# Editing a minibinder against a TACK group peptidase A2 domain-containing protein

The target is a peptidase A2 domain-containing protein from the TACK group.

Target sequence: MKCTLELADEYEYLKEDYVEPYPVVSIRLHRRELKGVIAVNALVDTGFDGALILSRSLGDYISRYVEPDGFEELDAAWIGIPCDVYVVNVQIDGRWFRVKSYLPRAGDLGTIVGRILLNKVYICLRGPERKLYFAKTPPSKSRR

Starting binder sequence: MRTIEVGDYKVEVDDSIFENSDNDYYVVDDPEYEDGKLYFDLYLFDENETDIEADKKEVVVEV

Modelled complex:
């Protein structure tokens, strides 16, 4: 069977010293209290069973304007990480979602997108090229 | 009628557009002005649910 997808938005893997290049995508964050939309790069992490983790800097910014919506322990990397929870609107692949985001109370995991969002999009990781793409959504005619 | 901000405009839209959605949970995106009309996308969320995709509506208003 041949799977042919029309590739759209191209992203480069991010390269940092002493780390293998890793896939990032641009997302946009919104919450009414923030007076606008924030564009950030996020790690594509299929190992994360949630939607979004906030970096320290992004979370500190949000927390100036928004009180946490809750508190949860995040089961990332097999440990319980205490997090404040912020419900936010996130644009990925040109589509908007309302999701829980997690801000660790200590430390900085960076901004990370997990399977709750990744399972909603078609994404192509072309590791040898250090690039990734979103694929176009299949035609709506295939709906049930 | 409800007043919302779209780009640099404040526009009034019919409350019916917000039907079963909380009026505090929406995103305005992709505004385009053409011939006295403002076109934009309105993304609506159910305030009581997370991990869901917004309901998108295409809106046109006179400005």
């Amino acid at each position: 069977m041949k799977c042919t997808l029309e590739l759209a938005d191209e992203y480069e893997y991010l390269k940092e010293d002493y780390v293998e290049p890793y896939p990032v995508v641009s997302i946009r964050l919104h919450r009414r209290e923030l007076k606008g939309v924030i564009a950030v790069n996020a790690l594509v992490d299929t190992g994360f069973d949630g939607a979004l983790i906030l970096s320290r800097s992004l979370g500190d910014y949000i927390s100036r304007y928004v009180e946490p919506d809750g508190f949860e322990e995040l089961d990332a990397a097999w440990i319980g990480i205490p997090c404040d929870v912020y419900v936010v609107n996130v644009q990925i692949d040109g589509r908007w979602f309302r999701v829980k985001s997690y801000l660790p109370r200590a430390g900085d995991l960076g901004t990370i997108v997990g399977r709750i969002l990744l399972n909603k999009v078609y994404i192509c990781l072309r590791g040898p090229e250090r690039k990734l793409y979103f694929a176009k959504t299949p035609p709506s005619k295939s709906r049930r | 009628m409800r007043t919302i901000e779209v780009g640099d405009y404040k526009v009034e839209v019919d409350d019916s557009i917000f039907e079963n959605s909380d009026n505090d949970y929406y995103v305005v995106d992709d505004p385009e002005y053409e011939d006295g009309k403002l076109y934009f996308d309105l993304y609506l969320f159910d305030e009581n649910e997370t991990d869901i995709e917004a309901d998108k509506k295409e809106v046109v208003v006179e400005v």

All structures and binding effects here are computed predictions that only experiments could confirm.

Round 1. The edit is Y26->P, at a binder loop residue that only grazes target H30. It is predicted to be tolerated, with no gain, so the starting design stays. Proline makes no steady contact with the target, and the tyrosine probably had little to lose in this pose.

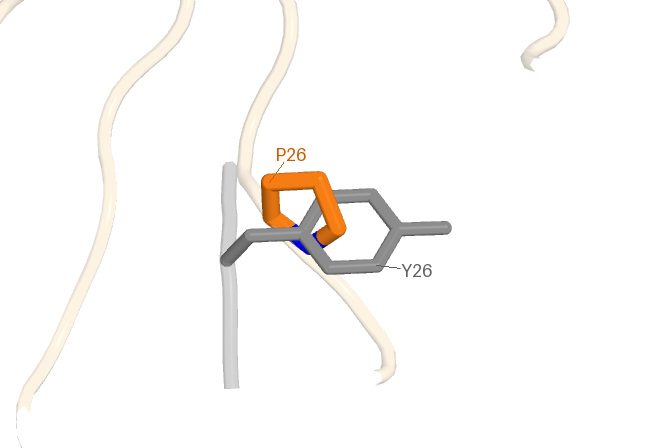
Y26->P, with the old side chain gray and the new one orange; target residues, blue in other close-ups, are too distant to be drawn. Only one of the repeated predictions is pictured each time, with dashes for its possible hydrogen bonds; the text counts only contacts that most of the models share.

Round 2. D29->E comes with E47->K. Binder D29, on a strand, forms a salt bridge with target R28 and hydrogen bonds with target Q91 and W96; loop residue E47 has a backbone hydrogen bond to target R98. Predicted affinity is essentially unchanged, and neither edit is kept. E29 retains the R28 and Q91 interactions, so the longer acid seems an adequate substitute, while K47 only brushes R98.

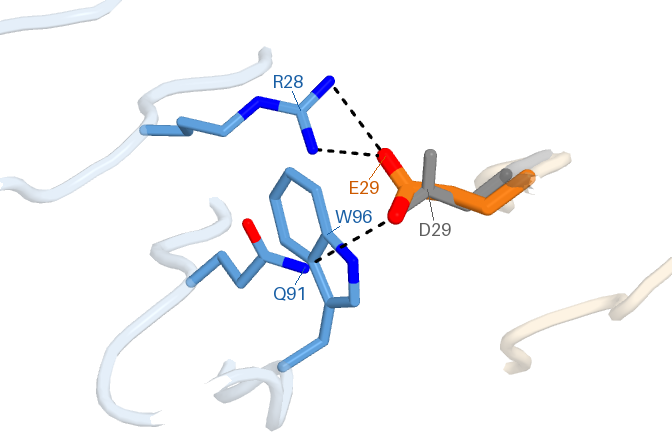
D29->E beside target R28, Q91 and W96.

Round 3. D51->N removes the charge from a binder loop residue that pairs backbone to backbone with target R98 and rests against target I116, on a helix. The variant is level with the start by the score and is set aside. Asparagine makes the same contacts, suggesting that they do not need the charge.

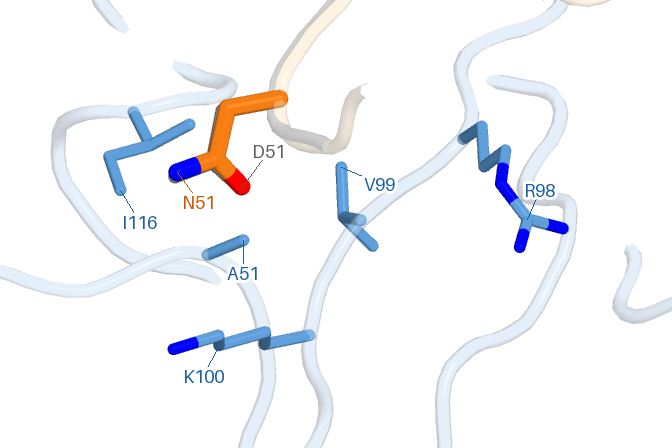
D51->N among target A51, R98, V99, K100 and I116.

Round 4. The edits are Y43->Q, at a strand residue lying against target W96, and E49->D, at a loop residue with a backbone hydrogen bond to target R98. The pair is computed to be neutral and is not carried forward. Both contacts survive, so binder position 43 apparently needs no aromatic ring to meet the tryptophan.

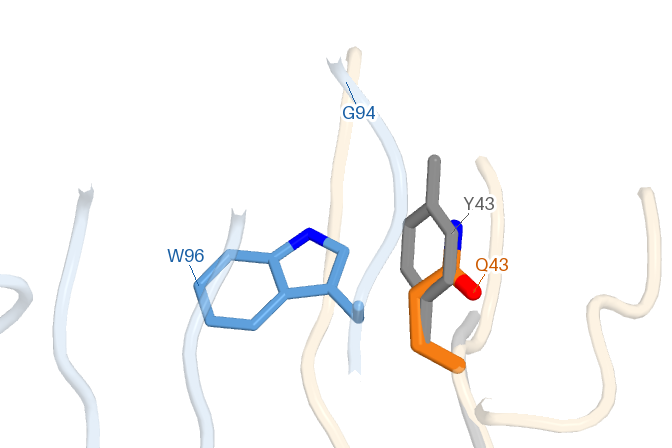
Y43->Q near target G94 and W96.

Round 5. E47->M and I52->A alter two binder loop residues that hydrogen-bond to target R98 through their backbones. The modelled interface is about as good as before, and the start remains the best design so far. Both bonds persist, as main-chain bonds often do when side chains change. Methionine also leans on R98, without a net benefit for the pair.

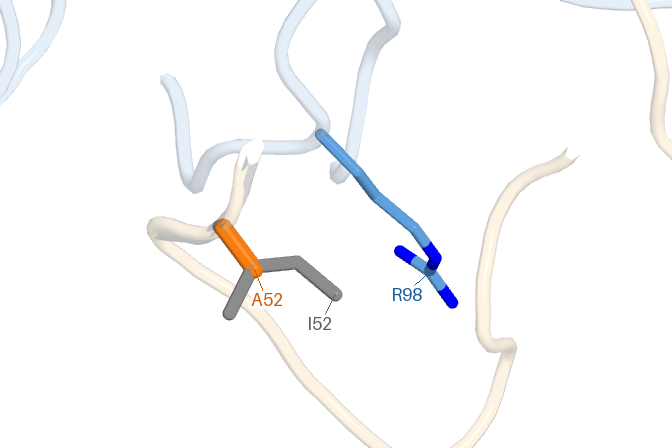
I52->A next to target R98.

Round 6. D29->E is now paired with E49->D, lengthening the acid that meets target R28, Q91 and W96 and shortening one whose backbone bonds to target R98. Predicted affinity hardly moves, and the edits are dropped. The salt bridge and backbone bond remain, while E29 loses the hydrogen bonds to Q91 and W96, which therefore look dispensable.

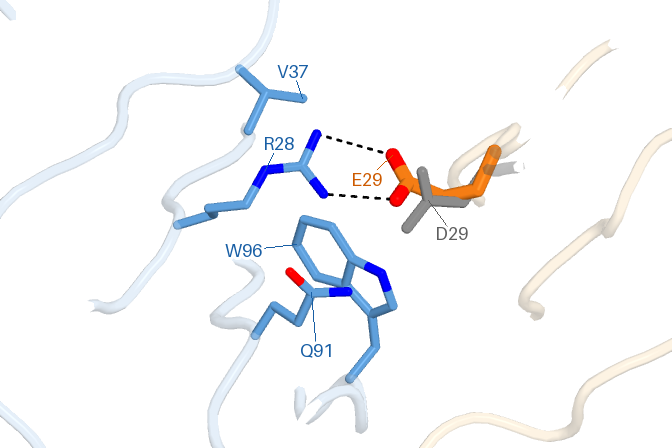
D29->E with target R28, V37, Q91 and W96.

Round 7. E47->M is combined with E53->R. Binder E47 has its backbone bond to target R98, and loop residue E53 lies against target R95 and F97, forming a salt bridge with R95. The pair is predicted to be severely damaging and is discarded. No reliable pose emerges. Since M47 was tolerated in round 5, suspicion falls on R53, which would replace the salt bridge with two neighboring positive charges.

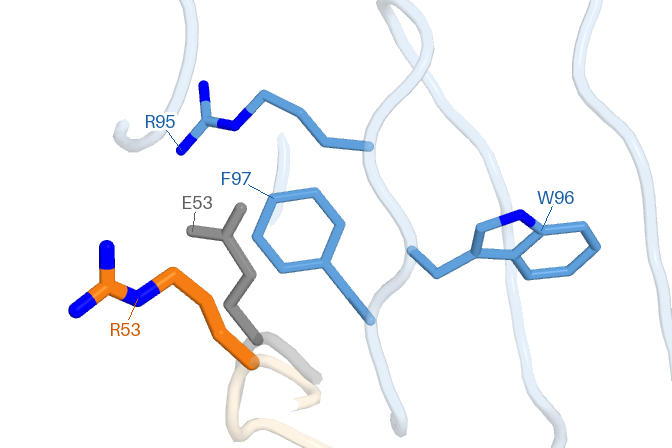
E53->R superimposed on the earlier design's pose, with target R95, W96 and F97.

Round 8. E47->Y and E49->Q replace two binder acids, each with a backbone hydrogen bond to target R98. The result is neither superior nor inferior by the score, so the start is retained. Both bonds are still there, again suggesting that side-chain identity matters little at these loop positions.

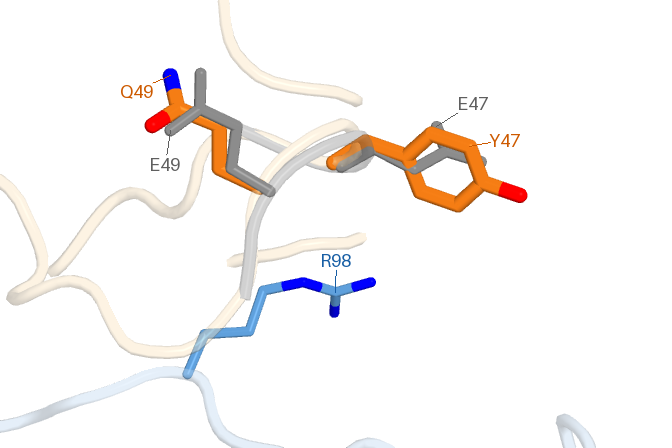
E47->Y and E49->Q around target R98.

Round 9. D46->W changes a loop residue in marginal contact with target R98, and E53->Y changes the salt-bridge partner of target R95. Together they are computed to be unfavorable and are not kept. The binder cannot be placed with confidence. Loss of the acid at 53 would fit with round 7, although the bulky tryptophan could also contribute.

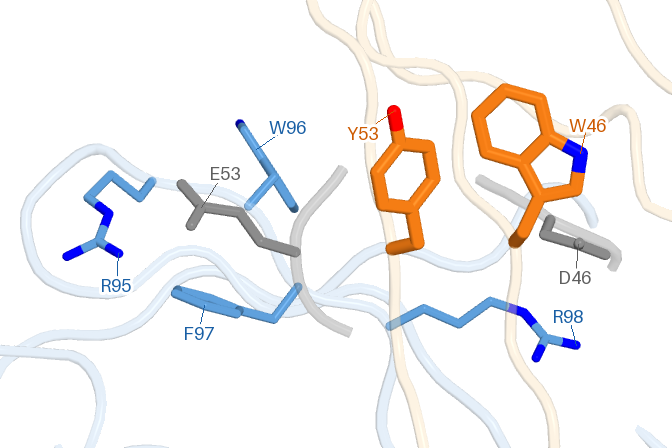
D46->W and E53->Y superimposed on the earlier design's pose, with target R95, W96, F97 and R98.

Round 10. The edits are F45->W and A54->Y. Binder F45 sits against target N89, W96, F97 and R98, while A54 touches W96 and pairs with its backbone. Predicted affinity decreases, and the start stands. With no dependable pose to inspect, crowding by the larger rings along the target strand is only a guess, and neither edit can be singled out.

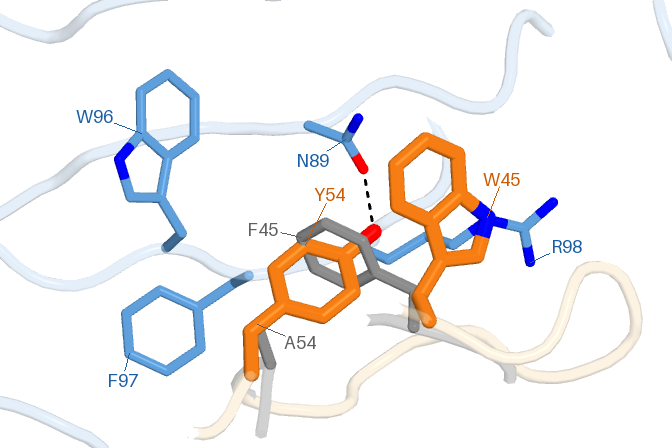
F45->W and A54->Y with target N89, W96, F97 and R98.

Round 11. T50->I changes a binder loop residue that rests on target V87 and K100. The modelled interface improves, making this the best design so far. Isoleucine keeps both contacts and reaches target V99, and binder D51 gains a backbone hydrogen bond to target K120. A larger, nonpolar side chain probably suits this patch of valines and the lysine's hydrocarbon stem better than threonine does.

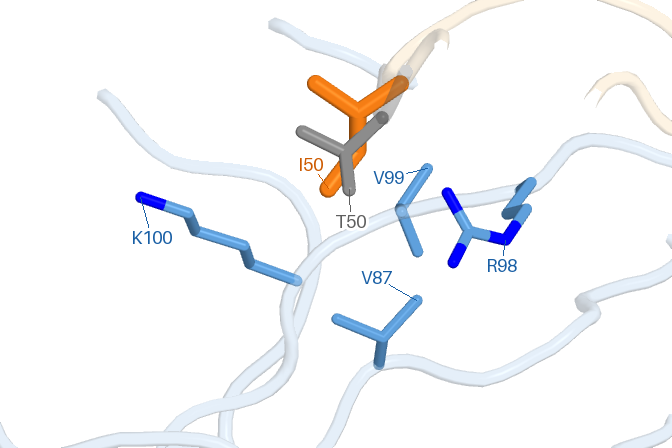
T50->I beside target V87, R98, V99 and K100.

Round 12. On the I50 design, V27->S comes with D51->F. Binder V27, on a strand, nestles against target H30, N89 and W96; D51 contacts target R98, I116 and K120. The variant is far inferior by the score and is dropped. It has no trustworthy pose. Serine may give up useful nonpolar packing, or phenylalanine may be too large beside the target helix; the pair leaves both possibilities open.

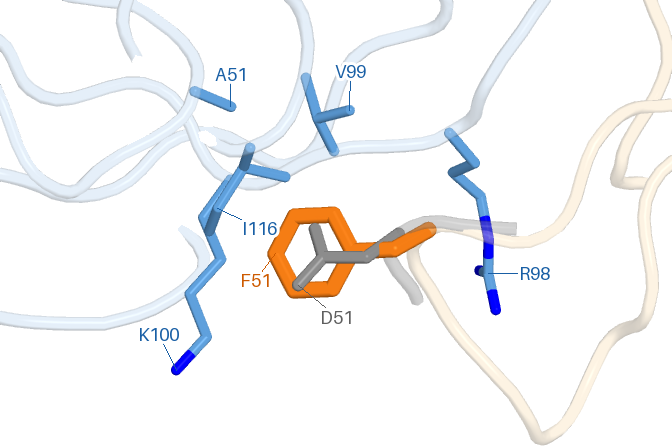
D51->F among target A51, R98, V99, K100 and I116.

Round 13. Y25->N is paired with D51->N. Binder loop residue Y25 now only skims target R98, and D51 has backbone bonds to target R98 and K120 while touching I116. Predicted affinity increases, and both edits join I50 in the best design so far. N25 hydrogen-bonds to target N89, N51 keeps the aspartate's contacts, and I50 trades target V87 for R98. Because D51->N alone was neutral in round 3, N25 is the likelier contributor, though that comparison predates I50.

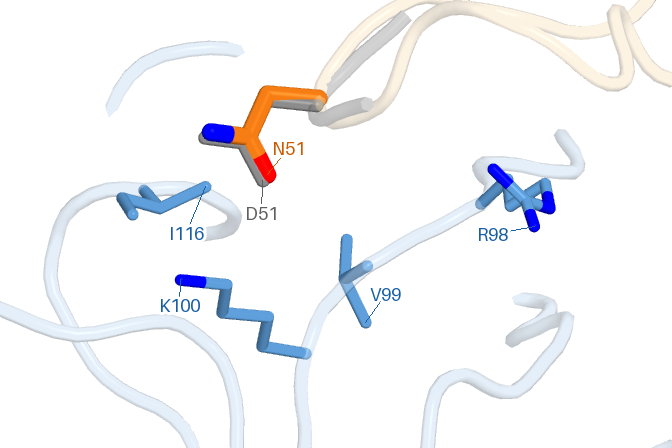
D51->N with target R98, V99, K100 and I116.

Round 14. F45->Y adds a hydroxyl to the ring lying on target N89, W96, F97 and R98, and I52->M changes a residue now in only light contact with the last three. The modelled interface deteriorates sharply, so neither is kept. Y45 has the same partners, and M52 pairs with the backbone of target R98, so the contacts do not explain the loss. Burying a hydroxyl without a partner is one possible cost.

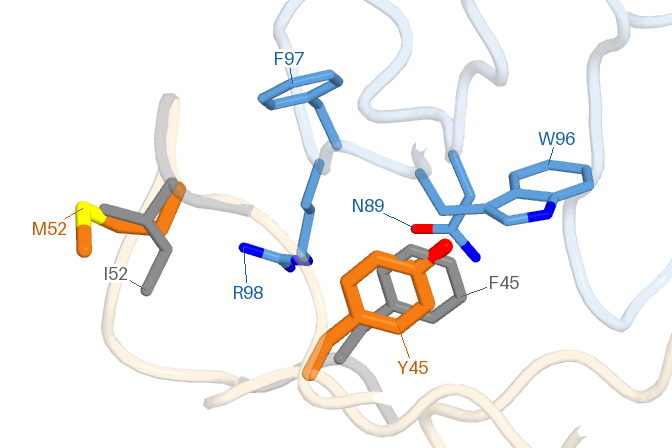
F45->Y and I52->M beside target N89, W96, F97 and R98.

Round 15. Y26->P returns, in a design where binder Y26 has a backbone hydrogen bond to target H30. This time it is predicted to be damaging, and tyrosine stays. Proline scarcely reaches H30, and neighboring binder N25 rearranges its hydrogen bonds. The contrast with round 1 suggests that the loop now has a useful geometry, which proline's constrained backbone disturbs.

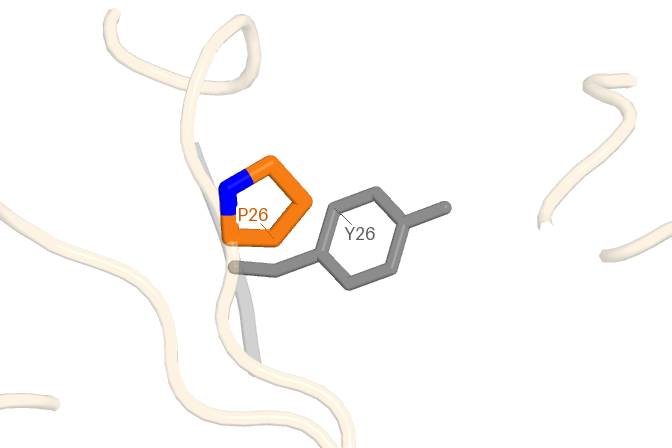
Y26->P, with no target residue near enough to be drawn.

Round 16. D29->Y replaces the binder acid that pairs with target R28 and hydrogen-bonds to target Q91. The edit is computed to be unfavorable and is left behind. Tyrosine lies against R28 and hydrogen-bonds to it, but the salt bridge and the Q91 bond are gone. As glutamate was tolerated even without the Q91 bond, the negative charge is probably what counts.

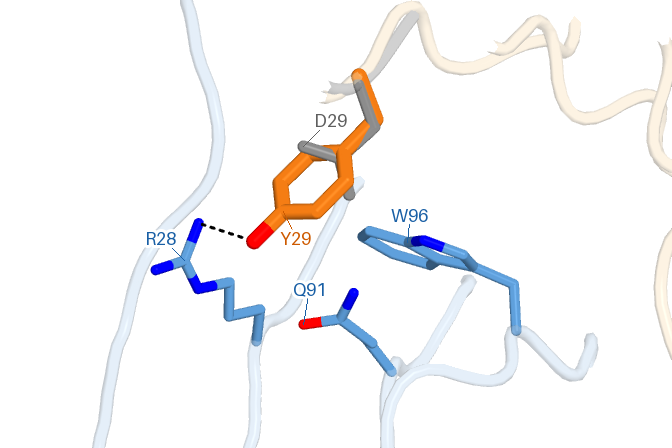
D29->Y near target R28, Q91 and W96.

Round 17. The edits are I50->Y and I52->V. Binder I50 currently rests on target R98 and K100, while I52 only brushes target W96, F97 and R98. The pair is predicted to be advantageous and becomes the best design so far. Y50 spans target V87, R98 and K100, V52 remains peripheral, and binder D46 gains a backbone bond to R98. The ring's wider reach is a plausible reason, though the edits are not tested separately.

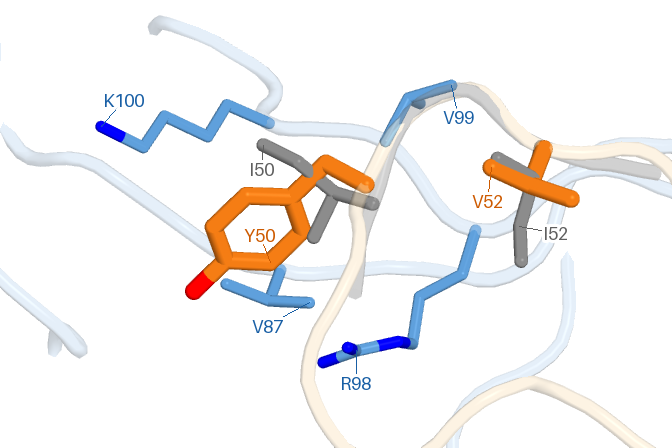
I50->Y and I52->V with target V87, R98, V99 and K100.

Round 18. Y43->M comes with N51->W. Binder Y43 leans on target W96, and N51 touches target I116 while its backbone bonds to target R98 and K120. Predicted affinity decreases steeply, and both edits are discarded. The old contacts persist and W51 adds target A51, V99 and K100, so contacts alone offer no explanation. Strain from a large ring at 51 would fit with round 12, but both rounds include a second edit.

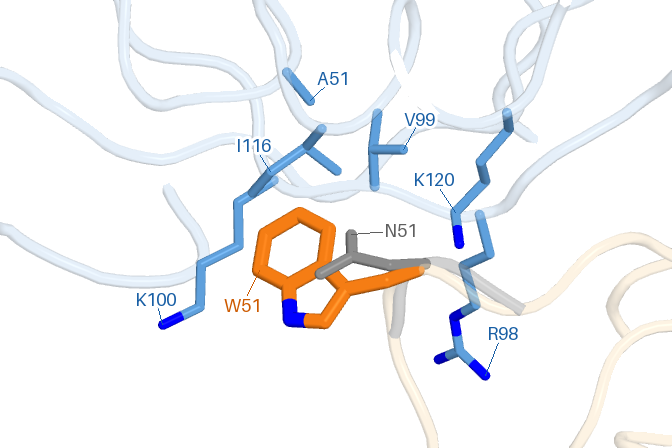
N51->W among target A51, R98, V99, K100, I116 and K120.

Round 19. A54->W enlarges the binder residue that touches target W96 and pairs with its backbone. It is computed to be strongly unfavorable, and alanine stays. Tryptophan keeps the backbone bond and spreads onto target F97 and R98, but binder F45 loses those same partners and binder D46 loses its bond to R98. The new ring appears to displace packing that was worth more.

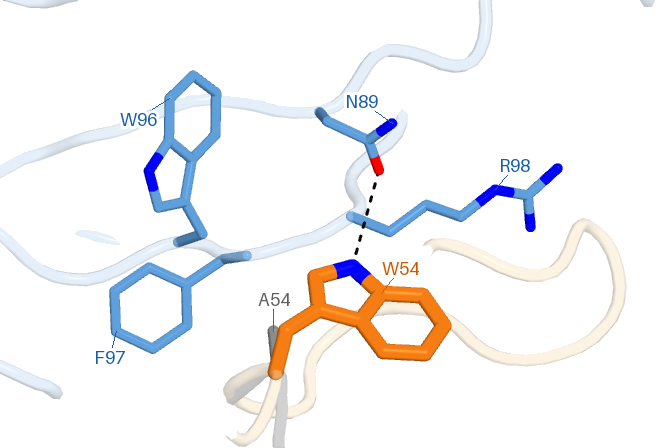
A54->W beside target N89, W96, F97 and R98.

The best design overall comes from round 17. It differs from the start by Y25->N, T50->Y, D51->N and I52->V and is far superior by the score, although its interface is predicted with only moderate confidence.

Final binder sequence: MRTIEVGDYKVEVDDSIFENSDNDNYVVDDPEYEDGKLYFDLYLFDENEYNVEADKKEVVVEV

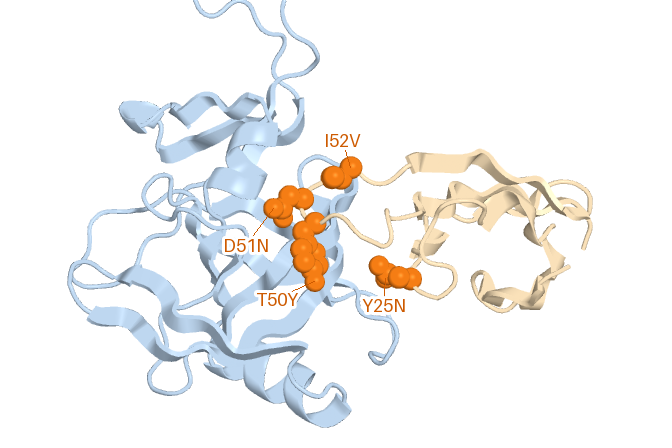
The final complex, with the target pale blue, the binder pale orange and the side chains that differ from the start as orange spheres.

The predictions favor a binder that follows the target strand from R95 to K100, with the backbones of binder positions 51 and 54 hydrogen-bonded to target R98 and W96. Around that pairing they favor an acid at binder 29 for target R28, probably another at binder 53 for target R95, and a sizeable hydrophobic or aromatic residue at binder 50, near target V87 and K100. Binder V27 and F45 supply nonpolar packing around target W96 and seem worth preserving, though neither was edited alone. Asparagine at binder 25 offers a hydrogen bond to target N89. Binder positions 47 and 49 accept varied side chains, and 43 accepts glutamine.

The predictions disfavor removing either salt bridge, putting proline at binder 26 once that loop engages the target, and placing a large ring at binder 54. Less certainly, they argue against aromatic residues at binder 51 and larger or more polar rings at 45. The favored choices there remain alanine at 54, asparagine or aspartate at 51, and phenylalanine at 45.